# Recognition of a putative Zn-ribbon protein by a minibinder

The target, a putative nucleic-acid-binding Zn-ribbon protein from the Rhizobium/Agrobacterium group: MSSAVELGQFIKITCQHCRVTHRYDPGDLIKVLGDVPFLNIQENFHCSKCGKRDYLSAGLETPCARERVGMTVRRLVEIRTVQRPVWKDVTL

The starting design, a 92-residue minibinder: GPPRYNFIASLRARPGKDKDGKPIYQIIVEIKGTNKDYTFEADTLEEAMENARKSAEAIKREENVGFTFEPVIDPSMAPKAKEIEAFVRRLN

Folding the sequences together gives this model.
Amino acid sequence: MSSAVELGQFIKITCQHCRVTHRYDPGDLIKVLGDVPFLNIQENFHCSKCGKRDYLSAGLETPCARERVGMTVRRLVEIRTVQRPVWKDVTL
Amino acid sequence: GPPRYNFIASLRARPGKDKDGKPIYQIIVEIKGTNKDYTFEADTLEEAMENARKSAEAIKREENVGFTFEPVIDPSMAPKAKEIEAFVRRLN
């Protein structure tokens, strides 16, 4: 994944069933997932429409500068930390 | 150490045009037996090939995998077949 940042590549995730495609900046994905291998990347995704991962495909794209203009990229806005309580039973 | 896995991937070139009608070339690599691919665009075939070479070397290094590339010559690229085949031999 770090080489995709250096090479100016995007990660494309497509659900072949729903025909939904999203493109991601690899730097954003590293912040969320860590530096996971590209060859394993789709295991970390679910389709935004059907919620499944069974039909996902992944691609690396290196567009030329002219074709980058007008591309839609799903960008990371923030990572939120949520508090989740942990409980256990204790016998008095 | 030795590669953890060796993939077979088809490699083809396609001519195209950008949104302004200017010529571009694409290199498209599809990893057989997977749902993964790479695409590389550039103003010249040579530049697209170099982008593909750099990306393939980065993935081999980062993920400890090997590739055997098989050229696929589309009819539109028949005049460049020897160049594409020579490139694939150098990659292998």
């Amino acid at each position: 994944m770090s080489s995709a940042v250096e090479l100016g590549q995007f990660i494309k995730i497509t659900c072949q069933h729903c025909r939904v495609t999203h493109r991601y900046d690899p730097g954003d994905l590293i912040k969320v997932l860590g530096d996971v291998p590209f060859l394993n990347i789709q295991e970390n995704f679910h389709c935004s429409k059907c919620g499944k991962r069974d039909y996902l495909s992944a691609g690396l794209e290196t567009p030329c500068a002219r074709e980058r203009v007008g591309m839609t990229v799903r960008r990371l806005v923030e990572i939120r930390t949520v508090q989740r309580p942990v409980w256990k039973d204790v016998t008095l | 150490g030795p590669p953890r896995y060796n993939f077979i991937a088809s490699l083809r070139a396609r001519p195209g045009k950008d949104k302004d009608g200017k010529p571009i070339y694409q290199i498209i690599v599809e990893i057989k037996g997977t749902n993964k691919d790479y695409t590389f665009e550039a103003d010249t075939l040579e530049e697209a090939m170099e982008n593909a070479r750099k990306s393939a070397e980065a993935i081999k290094r980062e993920e400890n995998v090997g590739f055997t590339f098989e050229p696929v010559i589309d009819p539109s690229m028949a005049p460049k077949a020897k160049e594409i085949e020579a490139f694939v031999r150098r990659l292998n």

The site centered on an exposed target strand, whose Ala58, Leu60 and Thr62 paired backbone to backbone with the binder's third strand and the loop before it. The binder's first helix faced the target's amino terminus and Pro37–Asn40 loop, while its first two strands reached target Arg66 and Glu67. All structures and binding outcomes here were computed, not measured.

Each trial was compared with the working design, the best variant up to that point. Residues belong to the binder unless identified as the target's.

## The Arg66 flank and the helix face

With p.Pro23Ala/p.Asp43Ser, predicted affinity fell. Position 23, in the second strand, only grazed target Arg66 as either residue, but serine at loop position 43 gave up a salt bridge to that arginine. Contacts from Asn35 to target Gln42 and Phe40 to target Thr62 also disappeared. The lost charge pair was a plausible cause, though neither change was tested alone.

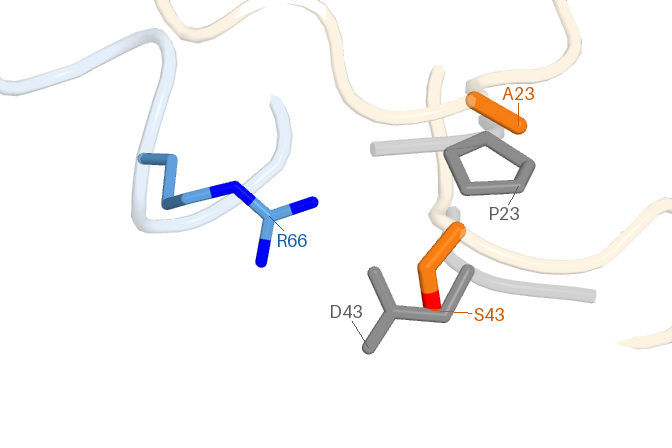
The p.Pro23Ala/p.Asp43Ser changes near target Arg66, with old side chains gray, new ones orange and target residues blue. Throughout, dashed lines are the polar contacts of just the one model drawn; a bond that most other predictions lack is treated as absent in the text.

The helix change p.Ser55Gln gave a poorer predicted binder. Serine and glutamine both hydrogen-bonded to target Gln9, so the contacts did not explain the difference.

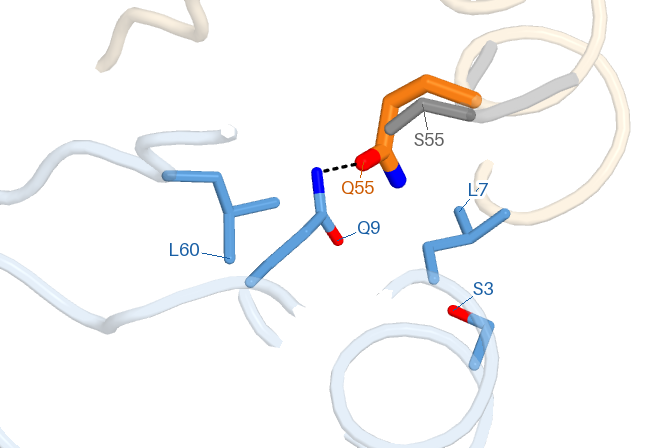
The p.Ser55Gln change beside target Ser3, Leu7, Gln9 and Leu60.

Predicted affinity fell sharply with p.Lys54Arg/p.Glu62Arg, in the same helix. Glu62 had hydrogen-bonded to target Ser2 and Ser3 and to the backbone of target Met1 and Ser3. Arginine exchanged that network for a salt bridge to target Glu6, while position 54 loosened against target Leu7. A carboxylate suits the exposed amide groups at the start of a helix, so its removal probably contributed.

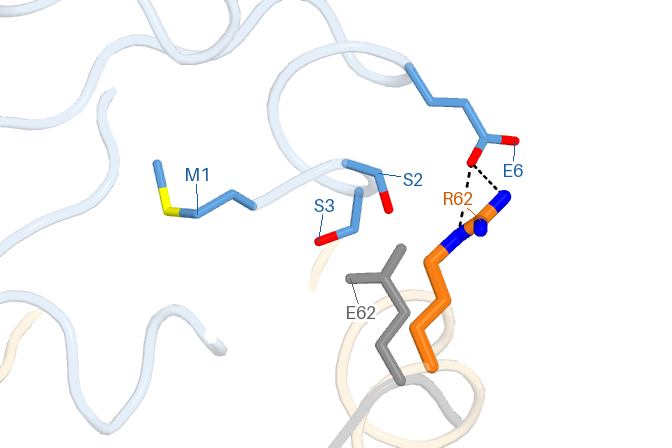
The p.Glu62Arg change with target Met1, Ser2, Ser3 and Glu6.

## The paired strand and its surroundings

The change p.Lys36Asn, at the start of the third strand, produced a far better predicted binder and was carried forward. Like lysine, asparagine lay against target Phe38 and Leu39 and hydrogen-bonded to target Gln42. Its partners on the target backbone, however, were Asn40 and Ala58 instead of Leu39. A short amide that both donates and accepts hydrogen bonds apparently fitted well between loop and strand, even though neighboring Asn35 lost its bonds to target Gln42 and Leu56.

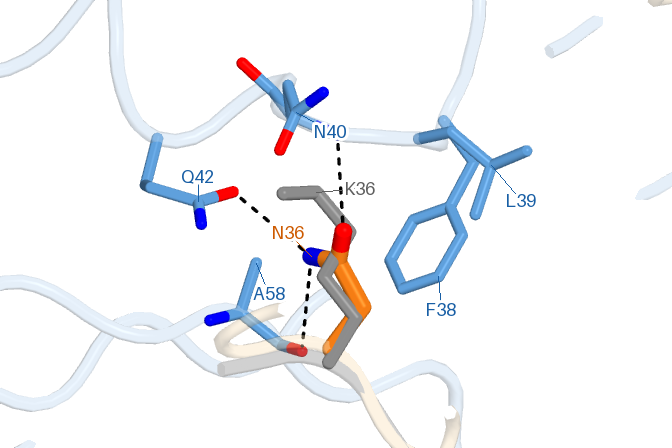
The p.Lys36Asn change among target Phe38, Leu39, Asn40, Gln42 and Ala58.

After p.Asp18Tyr/p.Thr39His, predicted affinity fell. In the first strand, Asp18 had formed a salt bridge with target Arg66, whereas tyrosine found no lasting partner. His39 preserved the backbone pairing with target Leu60 and Thr62, making position 18 the likelier cause. A new salt bridge from Lys17 to target Glu67 evidently did not compensate.

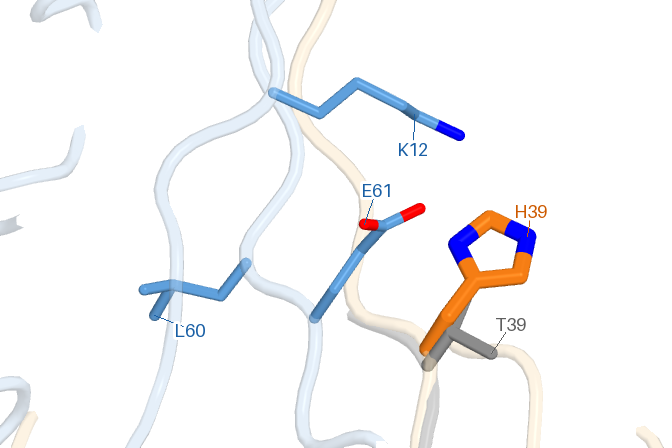
The p.Thr39His change near target Lys12, Leu60 and Glu61.

The p.Ser55Trp variant was a far poorer predicted binder. The hydrogen bond to target Gln9 vanished, and the indole merely brushed target Leu7, Gln9 and Leu60. Asn36 also lost contacts with target Leu39, Asn40 and Gln42. Together with the glutamine result, this suggested that the helix had room for only a small side chain here.

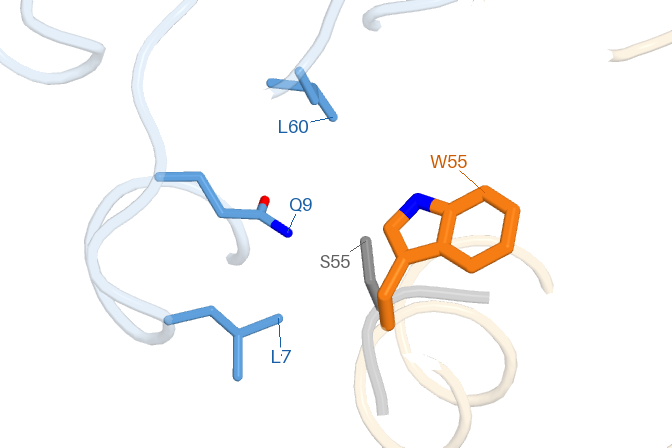
The p.Ser55Trp change beside target Leu7, Gln9 and Leu60.

Introducing p.Glu63Ser lowered predicted affinity. From the end of the helix, glutamate had rested against target Pro37 and Leu39 and hydrogen-bonded to the backbone of target Phe38 and Leu39. Serine scarcely reached that loop, probably because it was too short, and Glu62 no longer sat closely against target Ser3.

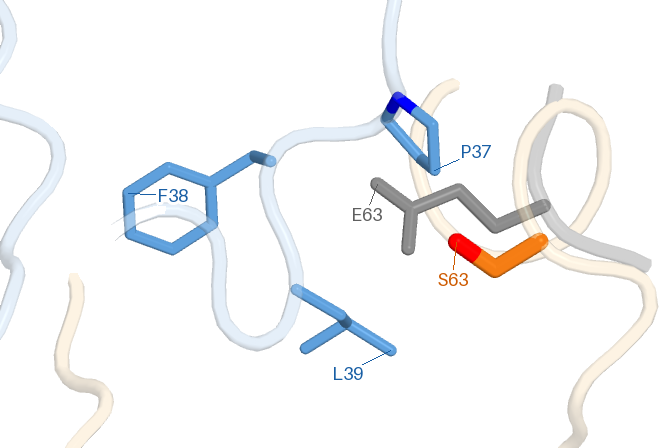
The p.Glu63Ser change facing target Pro37, Phe38 and Leu39.

A poorer predicted binder resulted from p.Asn36Ala/p.Glu41Arg. At the far end of the third strand, arginine replaced a like-charge encounter with target Glu67 by a salt bridge. Alanine, however, kept only the contact with target Phe38 and none of the asparagine's hydrogen bonds, and Lys19 lost bonds to target Arg66 and Glu67. These losses may have outweighed any benefit from the charge reversal.

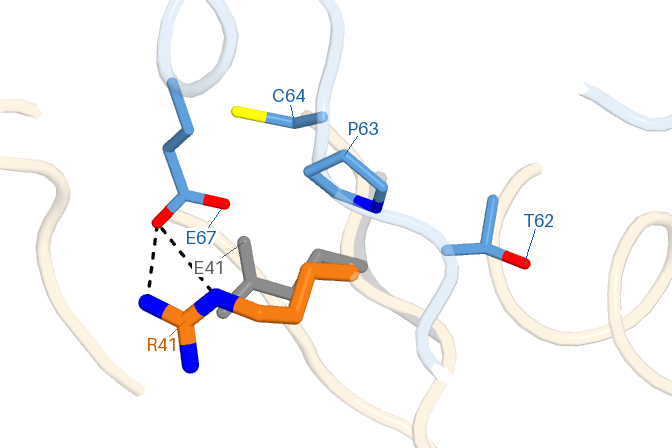
The p.Glu41Arg change with target Thr62, Pro63, Cys64 and Glu67.

## Around target Glu67 and back along the strand

Predicted affinity fell with p.Lys19Ile/p.Ile24Val. Lys19, in a loop, had hydrogen-bonded to the backbone of target Arg66 and Val69; isoleucine, lacking a side-chain donor, kept only the main-chain bond to target Glu67. Position 24, in the second strand, skimmed target Cys64 and Arg66 before and after, so the missing amine seemed the likelier explanation.

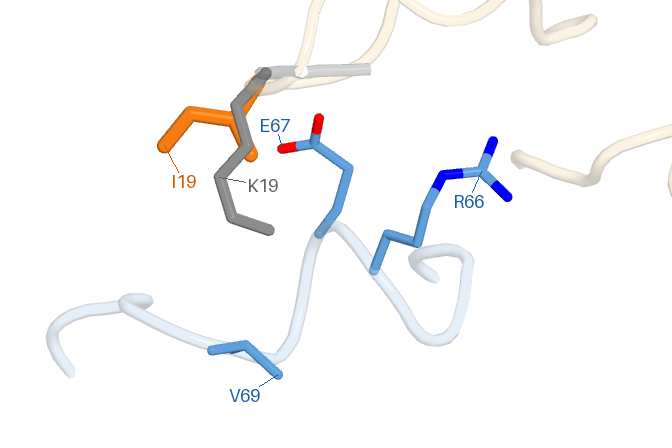
The p.Lys19Ile change near target Arg66, Glu67 and Val69.

With p.Gly16Leu/p.Glu41Ser, predicted affinity rose, and both changes entered the working design. Ser41 retained the backbone pairing with target Thr62 and hydrogen-bonded to target Glu67, where glutamate had presented a like charge. Leu16, in the first strand, hardly met the target, but Ile24 settled against target Cys64 and Arg66. Relief of repulsion was a reasonable inference, although an indirect contribution from leucine remained possible.

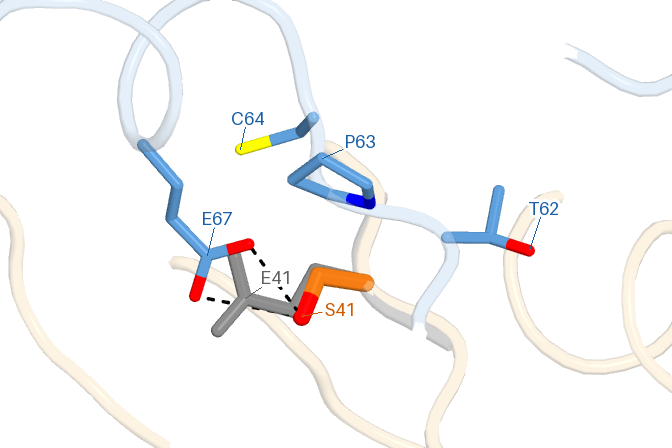
The p.Glu41Ser change with target Thr62, Pro63, Cys64 and Glu67.

The pair p.Ile24Val/p.Asn36Leu made a far poorer predicted binder. Leucine lay against target Phe38, Leu39 and Ala58 but, though similar to asparagine in size, could make none of its side-chain hydrogen bonds. Valine kept contact with target Cys64 while losing target Arg66 and Glu67. Unsatisfied polar groups around position 36 and thinner packing at 24 could both have mattered.

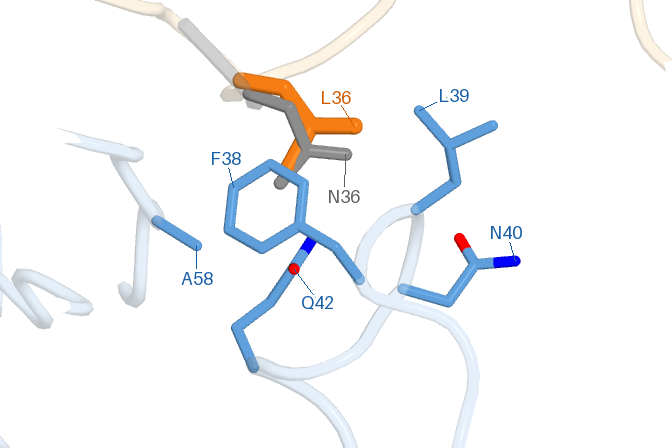
The p.Asn36Leu change among target Phe38, Leu39, Asn40, Gln42 and Ala58.

Predicted affinity was essentially unchanged by p.Pro23Ile/p.Thr39Met, which was not retained. Met39 kept the strand pairing and added contact with target Glu61, while positions 22 and 23 lost their backbone hydrogen bonds to target Arg66. Gains and losses may have balanced, or each may have been minor.

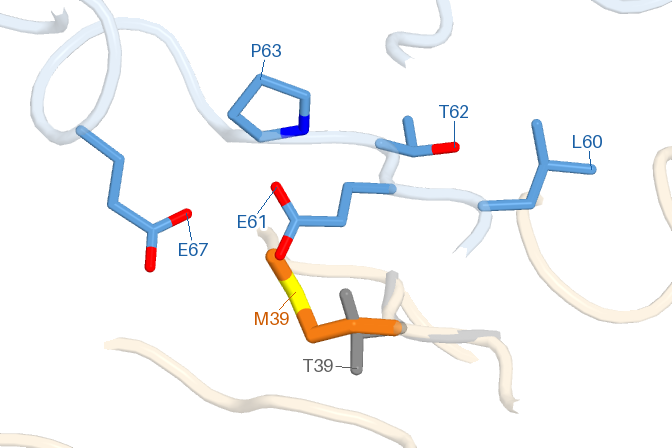
The p.Thr39Met change alongside target Leu60, Glu61, Thr62, Pro63 and Glu67.

## The surface around target Leu39 and Leu60

A steep fall in predicted affinity followed p.Ile59Trp/p.Glu62Leu. Ile59 had lightly touched target Leu39 and Leu60, and Glu62 had hydrogen-bonded to the target's amino terminus; neither replacement held a persistent contact. Glu63 also lost its bonds to the target loop. Added bulk, the missing carboxylate or both may have displaced this end of the helix.

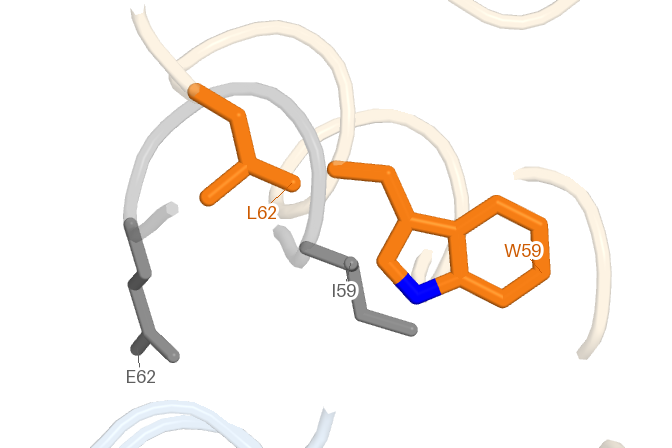
The p.Ile59Trp/p.Glu62Leu changes, with the old binder laid onto the new pose and no target residue close enough to draw.

The p.Phe7Tyr/p.Asn35Thr variant was a comparable predicted binder, and the working design stayed as it was. Either ring at first-strand position 7 leaned on target Leu39. In the loop, Thr35 maintained the contacts with target Ser57 and Ala58 and added hydrogen bonds to target Gln42 and the backbone of target Leu56, without evident benefit.

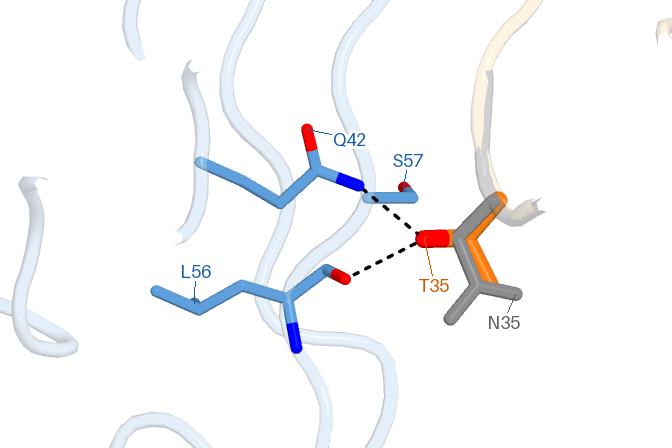
The p.Asn35Thr change near target Gln42, Leu56 and Ser57.

The third-strand changes p.Tyr38Met/p.Phe40Asp yielded a better predicted binder and were carried forward. Methionine stayed against target Leu60 but gave up target Phe38, which Ile59 now contacted. Aspartate preserved the contact with target Thr62 and added a hydrogen bond to it. Elsewhere, Gln26 bonded to target Glu67 and Lys54 met target Leu7. Replacing bulky rings may have let the helix seat more closely, but the individual contributions were unresolved.

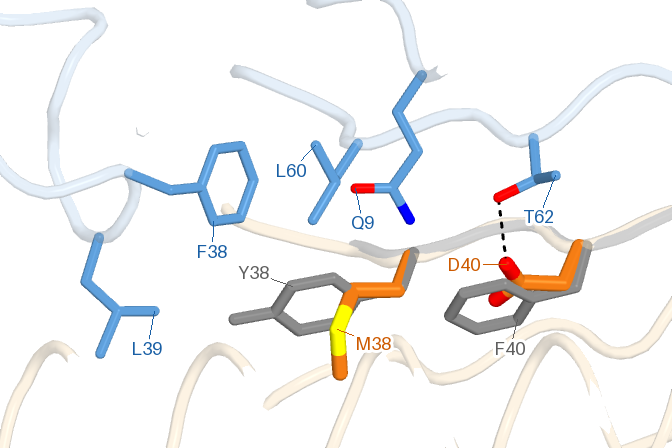
The p.Tyr38Met/p.Phe40Asp changes with target Gln9, Phe38, Leu39, Leu60 and Thr62.

## The opposite edges of the interface

Predicted affinity fell steeply with p.Glu62Arg/p.Glu63His. The glutamates had hydrogen-bonded to the target's amino terminus and to the backbone of target Phe38 and Leu39. The variant could not be placed reliably on the target, so its contacts were unknown, but the outcome agreed with earlier trials that removed either carboxylate.

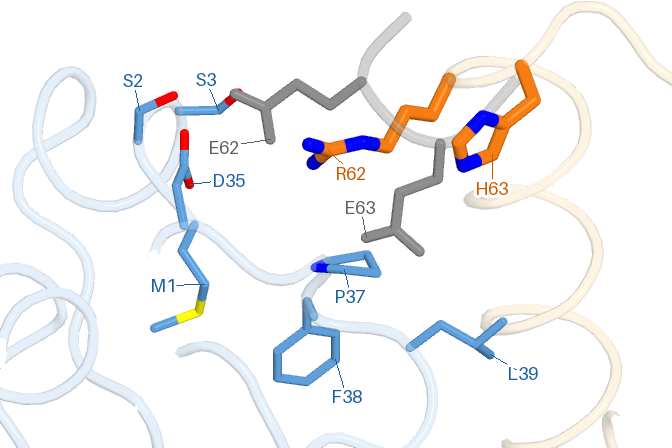
The p.Glu62Arg/p.Glu63His changes with target Met1–Ser3, Asp35 and Pro37–Leu39.

With p.Pro23Trp/p.Asp43Gln, predicted affinity held about level, and the pair was not kept. Target Arg66 lost its salt bridge to position 43 and its hydrogen bonds to the backbone at 22 and 23, but gained a salt bridge to Asp20. That substitute partner might explain why removing Asp43 was tolerated here, unlike in the serine variant.

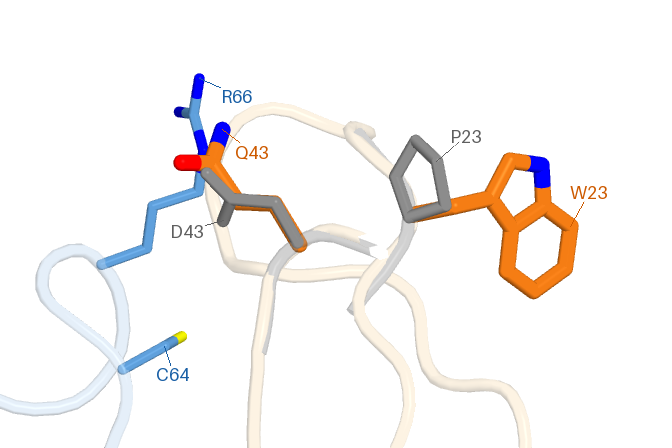
The p.Pro23Trp/p.Asp43Gln changes near target Cys64 and Arg66.

## The interface as a whole

The best design carried p.Gly16Leu/p.Lys36Asn/p.Tyr38Met/p.Phe40Asp/p.Glu41Ser. It was a far better predicted binder than the starting design, with a confidently modelled interface.

Its sequence: GPPRYNFIASLRARPLKDKDGKPIYQIIVEIKGTNNDMTDSADTLEEAMENARKSAEAIKREENVGFTFEPVIDPSMAPKAKEIEAFVRRLN

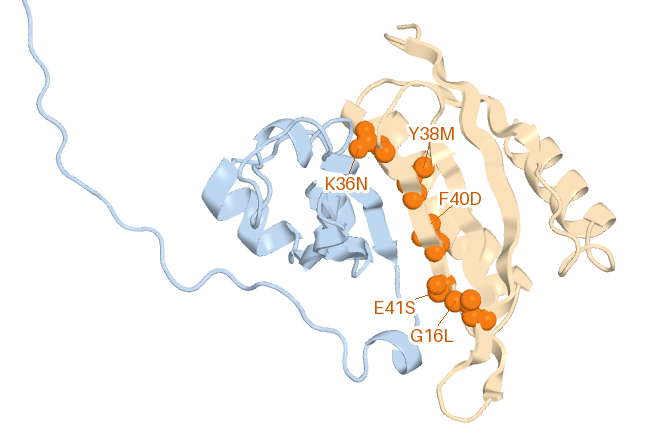
The whole final complex, with the target pale blue, the binder pale orange and side chains that differ from the start as orange spheres.

The predictions favored a binder strand paired with target Ala58–Thr62, supported by side chains that satisfied exposed target backbone. The clearest preference was for asparagine at 36. On the helix, they favored a small serine at 55 facing target Gln9, and glutamates at 62 and 63 reaching the target's amino terminus and its Phe38–Leu39 backbone. Nonpolar Phe7, Met38, Ile59 and Val65 covered the patch formed by target Phe38, Leu39 and Leu60.

On the evidence of paired changes, the predictions also favored short polar residues at 40 and 41 for target Thr62 and Glu67, lysine at 19, isoleucine at 24, and acidic partners such as Asp18 and Asp43 for target Arg66. They disfavored larger residues at 55 and, in the combinations tried, nonpolar residues at 36, tryptophan at 59 and the loss of either Glu62 or Glu63.